Biochemist: A tryptophan sits among tyrosines at the binding site of our target, the peptide methionine sulfoxide reductase MsrA from Mycoplasmatota.

The target sequence is MQKEIFIAGGCFWGVERYFQKVKGVLDTKACYINGGFEGVKYKEVCEGSSHVEAVRVIYDNSKITEEDLWKLYLRIINPYSLNKQGNDRGVQYRIGLYSYDKDLLKKFSDLNEAFMKSEGKKNYIEIQKVEDVTLAEEYHQNYLLKNVNGYCHINLDDIPEEYQKQ

Our 66-residue minibinder starts as DIFERIVDALLERYSLEEGDDLLYEMYRIVKARAEETGDEDLEELVMEILFLKRIMSHRMAAEAQQ

Folding the sequences together gives this model.
């Protein structure tokens, strides 16, 4: 019933806040992932460590499905933008869905294959296993909950009513 | 949030571009000194300047969309 997915969609402040508003999402953590080592600091990521800004999402699969998460994900990213979302440019802002669970990776890979067929072109969405995880600094956690006037690249209200937390 | 408030104060005096340039110069100078000395307090200051720059970047993006 509980599942874990790492979601990368640009600056993780907005990605975290967006999924916090989704029904069935139980917990979020801003993370740096897949840069080749653990224990990375924000300074090192800014200076080219190659880690991705991602959000670890714990969700209840009986309340929100992988297909629903995929649909929501496509609403908040530009799938054809390499290493840039909004005005944030850098390899840390690459897009993707990452997991330790091979069955989840297969499911999202199939969804992206269907999407690419329907669009008639490839995209930059990574669907890969998680290799390394570092929790981001406490300053970054729940940033837009703590700073309600903070800006992000994502329209935080772009959640269909059926997926909104009650 | 103290960092959001610091950026607000900077923008009362400086344009977005001027404020970003100032934060970049602060970053460059403090980073060089932190590397020379290994001073952990200076490493923390580098981190705080990067937080300010991230907020400034988002403010610049918001203005570009108006």
């Amino acid at each position: 019933m509980q599942k874990e997915i790492f979601i990368a969609g640009g600056c993780f402040w907005g990605v975290e806040r967006y999924f916090q508003k989704v029904k069935g999402v139980l917990d979020t953590k801003a993370c740096y992932i897949n840069g080749g080592f653990e224990g990375v600091k924000y300074k090192e990521v800014c200076e080219g460590s190659s880690h991705v800004e991602a959000v670890r999402v714990i969700y209840d699969n009986s309340k929100i499905t992988e297909e629903d998460l995929w649909k929501l994900y496509l609403r908040i990213i530009n799938p054809y933008s390499l290493n840039k979302q909004g005005n944030d440019r850098g390899v840390q802002y690459r897009i993707g869905l990452y997991s330790y669970d091979k069955d989840l990776l297969k499911k999202f890979s199939d969804l992206n294959e269907a999407f690419m067929k329907s669009e008639g072109k490839k995209n930059y969405i990574e669907i890969q296993k998680v290799e390394d995880v570092t929790l981001a600094e406490e300053y970054h956690q729940n940033y837009l909950l703590k700073n309600v006037n903070g800006y992000c690249h994502i329209n935080l209200d772009d959640i269909p009513e059926e997926y909104q937390k009650q | 949030d103290i960092f959001e408030r610091i950026v607000d104060a900077l923008l009362e005096r400086y344009s977005l571009e001027e404020g970003d340039d100032l934060l970049y110069e602060m970053y460059r100078i403090v980073k060089a000194r932190a590397e020379e000395t290994g001073d952990e307090d200076l490493e923390e200051l580098v981190m705080e300047i990067l937080f300010l720059k991230r907020i400034m970047s988002h403010r610049m993006a918001a203005e570009a969309q108006q």

How do they meet?

Structural biologist: That tryptophan, the target's Trp13, lies against Arg54, Ile55 and His58 on the binder's third helix, which supplies most of the interface. The structures are computed, and every effect on binding comes from calculation rather than measurement. Each trial mutates the best binder so far, which we call the template.

Biochemist: What comes of leucine 16 to lysine in helix 2, with glutamate 43 to aspartate and methionine 47 to serine in helix 3?

Structural biologist: Together they are predicted to stabilize the complex, and they enter the template. Binder Asp43 forms a salt bridge with target Lys43, which the glutamate only grazed. Ser47 gives up methionine's packing against target Tyr42 and Glu137 for a hydrogen bond to that lysine's backbone, while Lys16 makes no lasting contact. Elsewhere, binder Phe51 gains contact with target Trp13 and Tyr143, though binder His58 loses a hydrogen bond. No single mutation can take the credit.

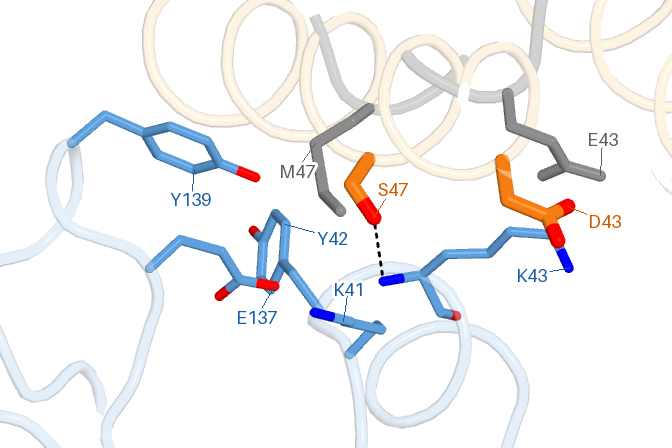
Methionine 47 to serine and glutamate 43 to aspartate near target Tyr42, Lys43 and Glu137, with old side chains gray, new ones orange and target residues blue. Dashes in these pictures mark polar contacts in a single prediction; a bond that most other predictions lack is treated as absent in the text.

Biochemist: And alanine 61 to tyrosine, late in helix 3?

Structural biologist: This variant is predicted to bind more tightly, so it becomes the template. Alanine touched only target Tyr151, whereas tyrosine also reaches target Asn87. The ring probably covers surface that a methyl group cannot span.

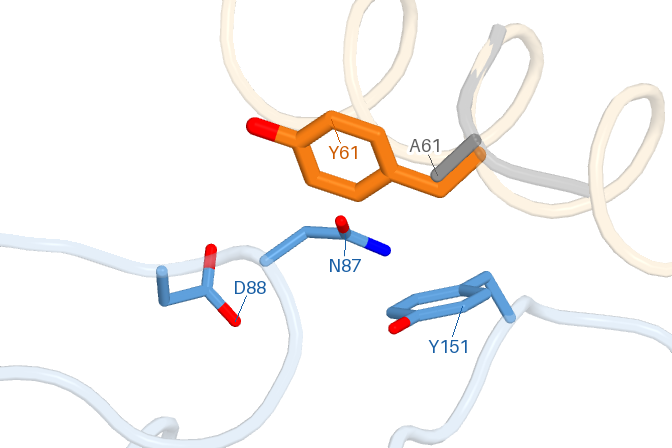
Alanine 61 to tyrosine, with target Asn87, Asp88 and Tyr151.

Biochemist: What about arginine 54 to lysine, in the same helix?

Structural biologist: It is predicted to destabilize the complex, and arginine stays. Arginine hydrogen-bonds to target Tyr42 and pairs with target Glu53. Lysine still lies against the target's Trp13 but turns to its Asp88 and Tyr93. The charge is conserved, yet the partners change, perhaps because a compact amine cannot reproduce the reach of arginine's broad tip.

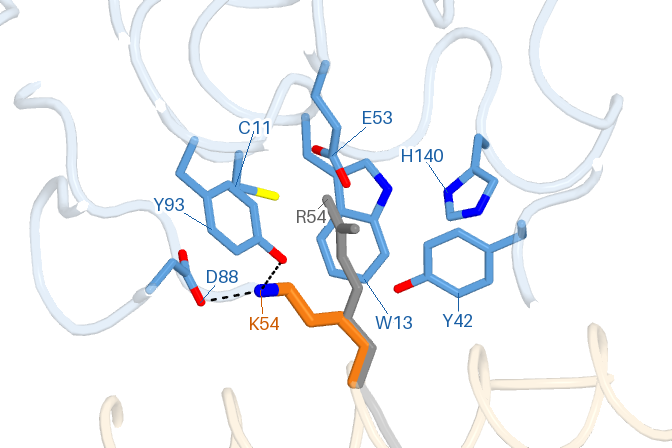
Arginine 54 to lysine among target Trp13, Tyr42, Glu53, Asp88 and Tyr93.

Biochemist: How does serine 15 to threonine, in a loop, fare with serine 47 to aspartate?

Structural biologist: The double mutant is predicted to bind more weakly and is dropped. Position 15 has no steady hold on the target either way. Binder Asp47 keeps the backbone hydrogen bond but brings negative charge near target Glu137. Repulsion is plausible, although this trial does not separate the mutations.

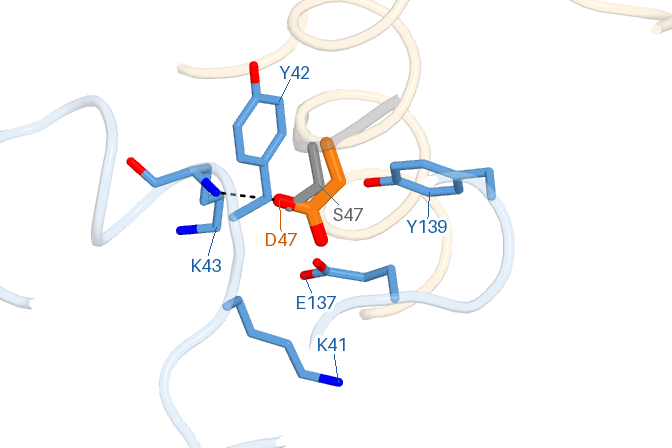
Serine 47 to aspartate beside target Lys43 and Glu137.

Biochemist: And serine 47 to glutamate alone?

Structural biologist: That too is predicted to destabilize the complex, so serine remains. Glutamate hydrogen-bonds to the backbone of target Tyr42 as well as Lys43, but again sits near target Glu137. Like charges seem to cost more than the added bonding repays.

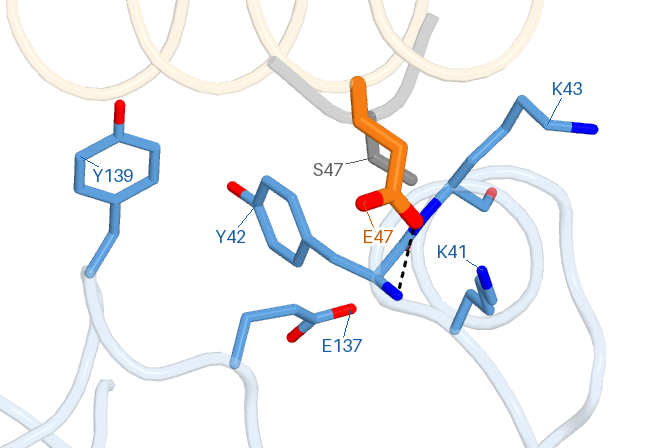
Serine 47 to glutamate beside target Tyr42, Lys43 and Glu137.

Biochemist: In helix 1, what does glutamate 4 to histidine do?

Structural biologist: The design is predicted to bind more weakly, and the template keeps glutamate. Histidine preserves the hydrogen bond to target Tyr143 and adds another to target Asn147, so the contacts do not explain the loss.

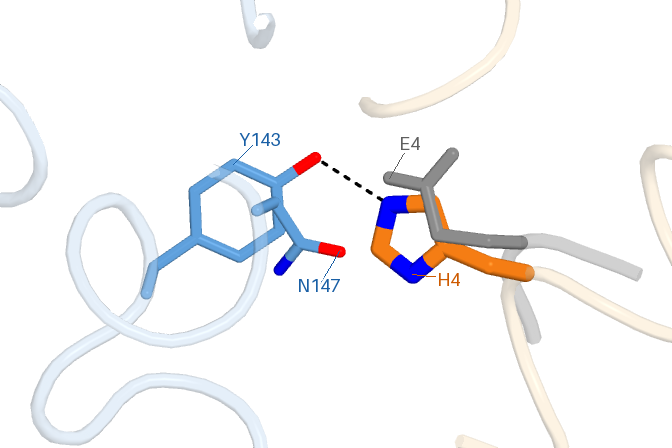
Glutamate 4 to histidine, with target Tyr143 and Asn147.

Biochemist: What about glutamate 48 to arginine, in helix 3?

Structural biologist: It is predicted to destabilize the complex greatly and is discarded. Glutamate rests against target Tyr139, which arginine hardly reaches. Lost packing may contribute, as may the reversed charge, but the contact change is small for so large an effect.

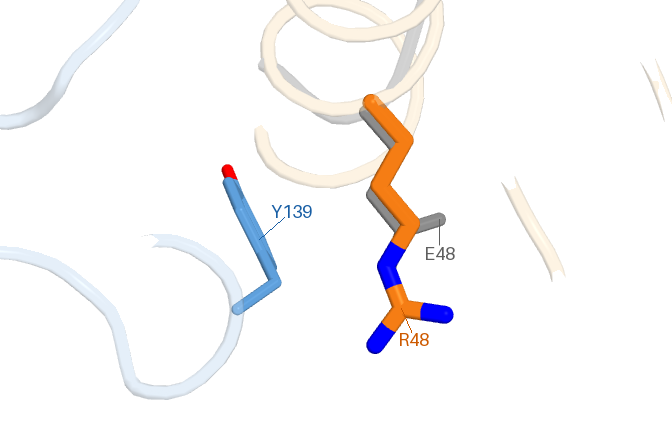
Glutamate 48 to arginine next to target Tyr139.

Biochemist: And alanine 62 to glycine, near that helix's end?

Structural biologist: The variant is predicted to bind far more weakly, so alanine stays. Alanine only brushes target Tyr151, yet with glycine the binder cannot be placed reliably. Glycine's flexibility may loosen the helix, though that is only an inference.

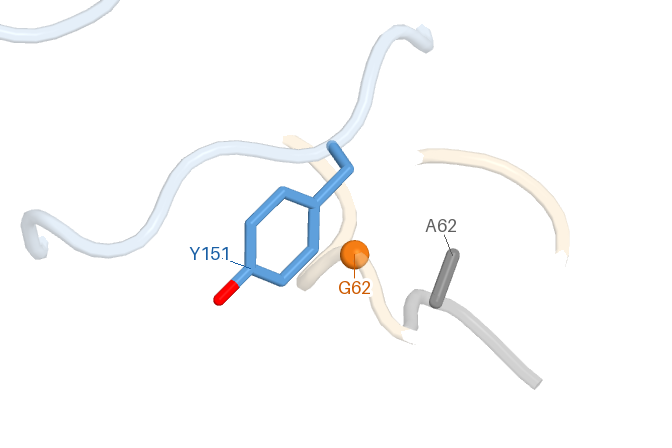
Alanine 62 to glycine near target Tyr151, with the variant laid onto the template's pose.

Biochemist: Suppose we combine tyrosine 27 to asparagine in helix 2 with serine 47 to tryptophan and phenylalanine 51 to glutamate in helix 3?

Structural biologist: The combination is predicted to destabilize the complex and is not kept. Binder Tyr27's hydrogen bond to target Glu47 disappears, as does Phe51's packing among the target's Trp13, Tyr42, Tyr139, His140 and Tyr143. The binder docks differently, with its Trp47 and Glu51 meeting target Asn87. A carboxylate probably suits that aromatic pocket poorly, but any of the mutations could contribute.

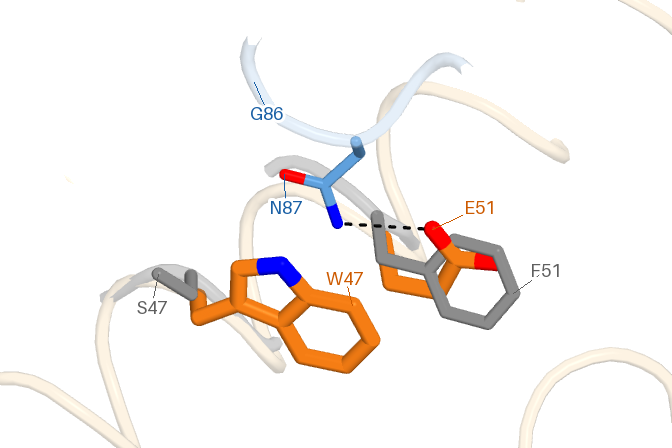
Serine 47 to tryptophan and phenylalanine 51 to glutamate near target Gly86 and Asn87, with the old binder laid onto the new pose.

Biochemist: What follows from glutamate 44 to aspartate, in helix 3?

Structural biologist: This mutation is predicted to stabilize the complex and joins the template. Glutamate scarcely met target Lys41, while aspartate forms a salt bridge with it. The shorter side chain presumably positions the same charge better. Binder Tyr61 also gains a hydrogen bond to the backbone of target Asn87.

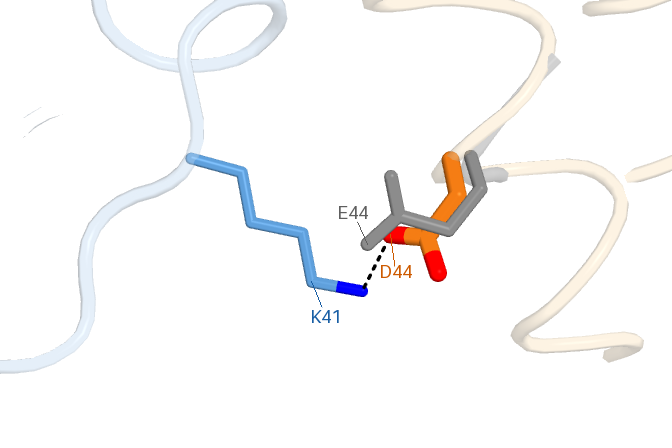
Glutamate 44 to aspartate beside target Lys41.

Biochemist: How about phenylalanine 3 to histidine in helix 1, with glutamate 40 to glutamine and histidine 58 to arginine in helix 3?

Structural biologist: That design is predicted to bind far more weakly and is set aside. In the template, Phe3 leans on target Tyr139 and Glu40 skims target Lys41. His58 nestles against the target's Cys11, Trp13 and Tyr151 and hydrogen-bonds to its Asp88. Arginine may fit that niche badly, but without a trustworthy model of the variant complex, the cause stays open.

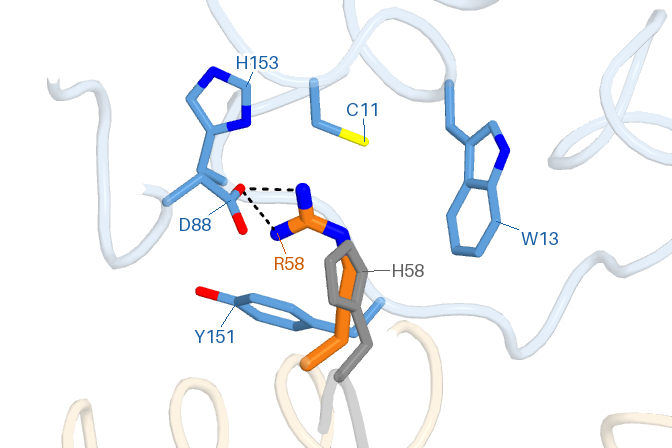
Histidine 58 to arginine among target Cys11, Trp13, Asp88 and Tyr151.

Biochemist: And aspartate 21 to glutamate in helix 2, with serine 57 to glutamine in helix 3?

Structural biologist: With these the binder is predicted to bind more tightly, and both are carried forward. Neither position holds a steady target contact before or after, and binder Tyr61 loses its hydrogen bond, so the interface offers no explanation. Both new residues generally favor helices more than the old ones, which might help.

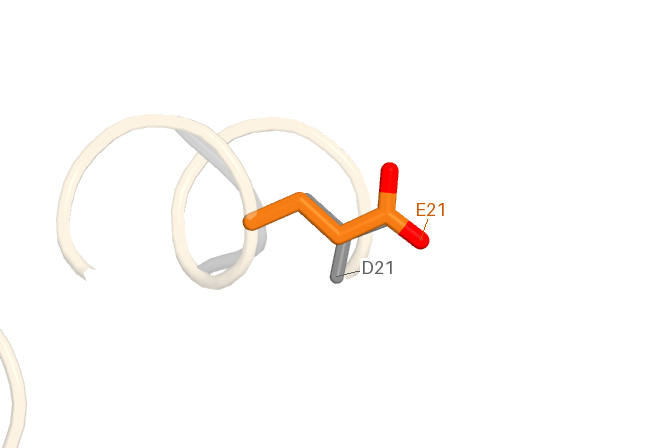
Aspartate 21 to glutamate, with no target residue close enough to draw.

Biochemist: What of isoleucine 29 to alanine in helix 2, together with serine 47 to glutamate and histidine 58 to glutamate?

Structural biologist: They are predicted to destabilize the complex severely, leaving the template unchanged. No dependable docking emerges. Glutamate at binder position 47 was already unfavorable alone, and at 58 it would put an acid where histidine bonded to target Asp88. Binder Ile29 has no lasting target contact but might support the fold. Their shares cannot be separated.

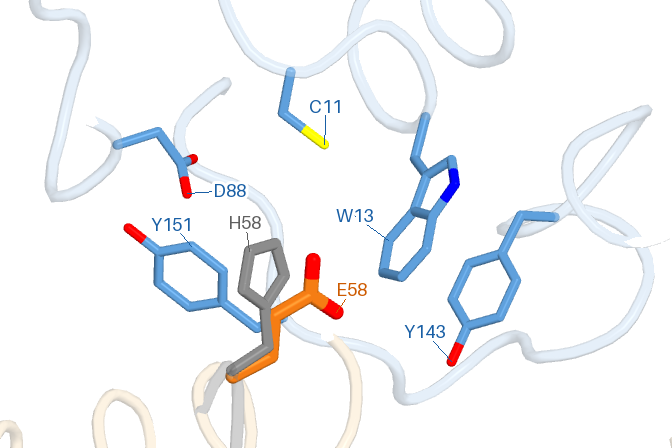
Histidine 58 to glutamate near target Trp13, Asp88 and Tyr151, with the variant laid onto the template's pose.

Biochemist: Then phenylalanine 3 to glutamine, glutamate 4 to histidine and glutamate 48 to isoleucine?

Structural biologist: This variant is predicted to bind much more weakly and is dropped. Its placement is uncertain. The template's Phe3 and Glu48 both lie against target Tyr139, so replacing them may undermine that patch, and histidine at position 4 was unfavorable by itself.

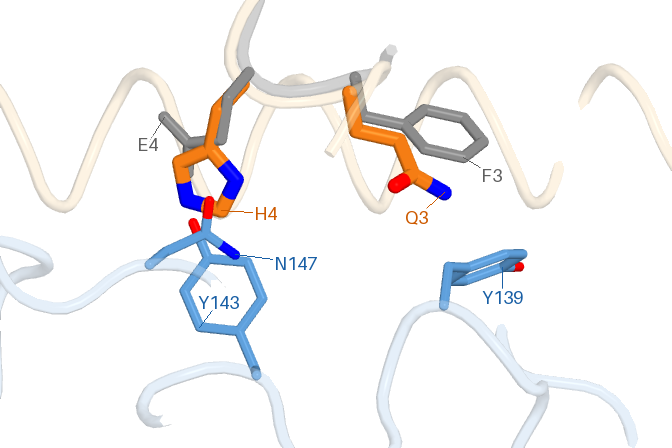
Glutamate 4 to histidine and phenylalanine 3 to glutamine near target Tyr139, Tyr143 and Asn147, with the variant laid onto the template's pose.

Biochemist: What does arginine 54 to lysine do in the present template?

Structural biologist: Predicted binding is about the same, and arginine is retained. Lysine again exchanges the target's Tyr42 and Glu53 for its Asp88 and Tyr93. This time binder His58 gains contact with target Cys11, and binder Tyr61 bonds to the backbone of target Asn87, which may compensate. A mutation's effect can evidently depend on the rest of the design.

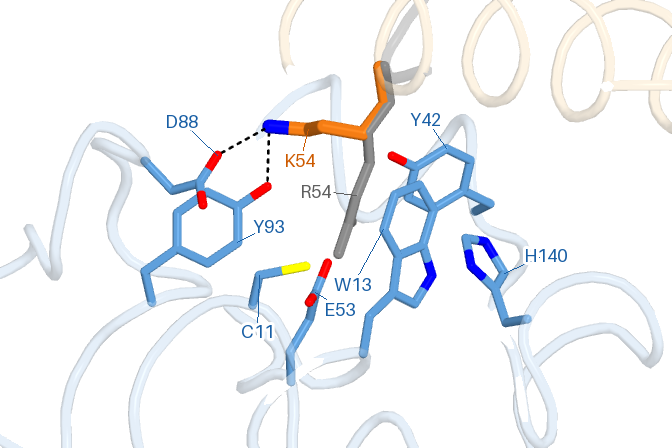
Arginine 54 to lysine, with target Cys11, Tyr42, Glu53, Asp88 and Tyr93.

Biochemist: And leucine 50 to tyrosine, midway along helix 3?

Structural biologist: It is predicted to destabilize the complex sharply, so leucine stays. Tyrosine keeps leucine's contacts with target Tyr42, Lys43 and Cys46 and adds a hydrogen bond to target Glu47. However, binder Arg54 leaves the target's Tyr42 and Glu53 for its Asp88 and Tyr93. The larger ring may disturb the neighboring fit.

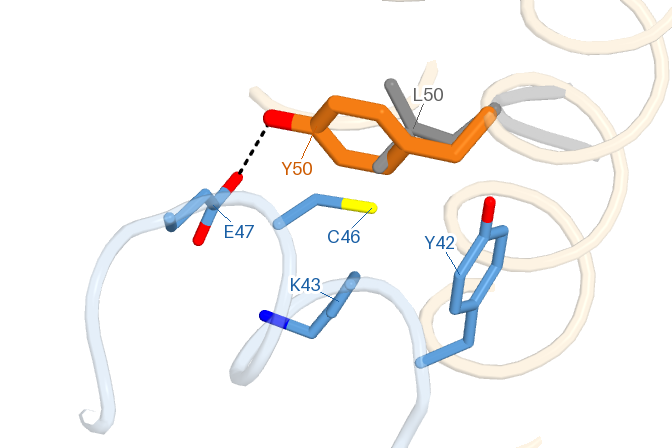
Leucine 50 to tyrosine against target Tyr42, Lys43, Cys46 and Glu47.

Biochemist: One turn earlier, what about valine 46 to tryptophan?

Structural biologist: The mutant is predicted to bind far more weakly and is not adopted. Valine touches target Lys43, and tryptophan extends to target Glu47 too. Meanwhile binder Asp44 loses its salt bridge, and binder Ser47 trades its backbone partner for target Tyr139. The bulk probably displaces these short polar neighbors.

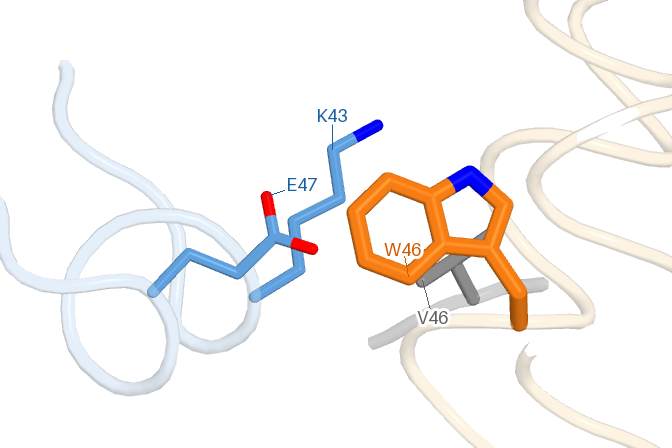
Valine 46 to tryptophan beside target Lys43 and Glu47.

Biochemist: How does aspartate 44 to arginine fare?

Structural biologist: It is predicted to destabilize the complex greatly, and aspartate remains. The salt bridge to target Lys41 vanishes, arginine finds no steady partner, and binder Gln65 loses contact with target Tyr151. Together with the glutamate comparison, this suggests that both charge and length matter here.

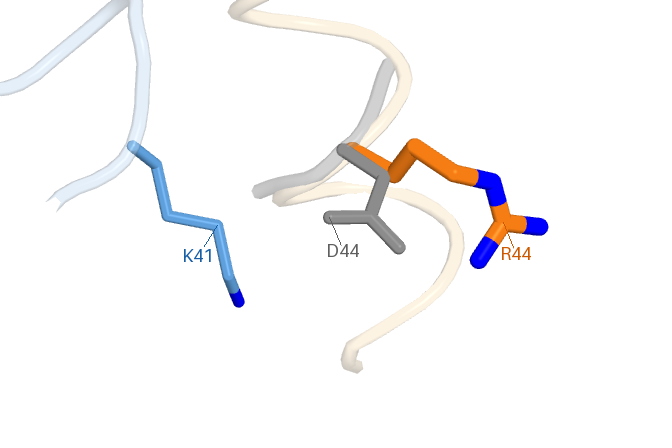
Aspartate 44 to arginine near target Lys41.

Biochemist: Which design comes out best overall?

Structural biologist: The template carrying Lys16, Glu21, Asp43, Asp44, Ser47, Gln57 and Tyr61. It is predicted to bind far more tightly than the starting design, and its interface is modelled with confidence.

Its sequence is DIFERIVDALLERYSKEEGDELLYEMYRIVKARAEETGDEDLDDLVSEILFLKRIMQHRMYAEAQQ

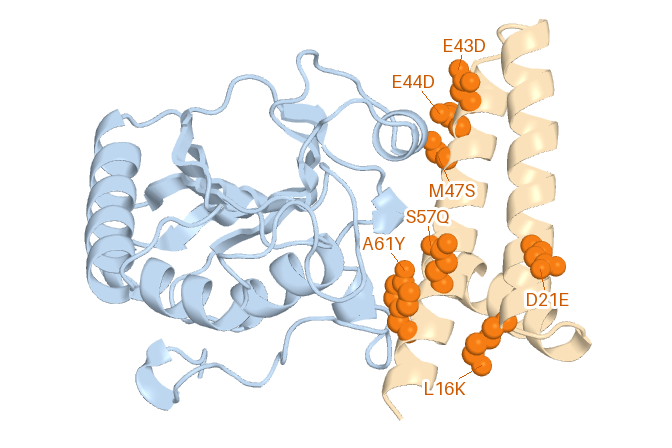
The whole final complex, with the target pale blue, the binder pale orange and side chains that differ from the start as orange spheres.

Biochemist: So what does this target want from a binder?

Structural biologist: The predictions favor a helix that lays Phe51 in the target's aromatic pocket and sets Arg54 and His58 against target Trp13, each with polar partners nearby. At one end, they favor short acids at binder positions 43 and 44 facing the target's lysines, a small neutral serine at 47, and modest hydrophobic side chains at 46 and 50. At the other, they favor tyrosine at 61 and alanine at 62 against target Tyr151. Alongside, the binder's Phe3 and Glu48 cover target Tyr139, its Glu4 bonds to target Tyr143, and its Tyr27 and Lys31 hold target Glu47. The case for 3, 27, 43, 51 and 58 rests on combined mutations, and that for 31 on contacts alone.

In the binder, the predictions disfavor acids at 47, arginine at 44 or 48, large rings at 46 or 50, histidine at 4 and glycine at 62, while lysine at 54 at best matches arginine. They tend to reward an added contact only when the charges agree and the neighboring interactions survive.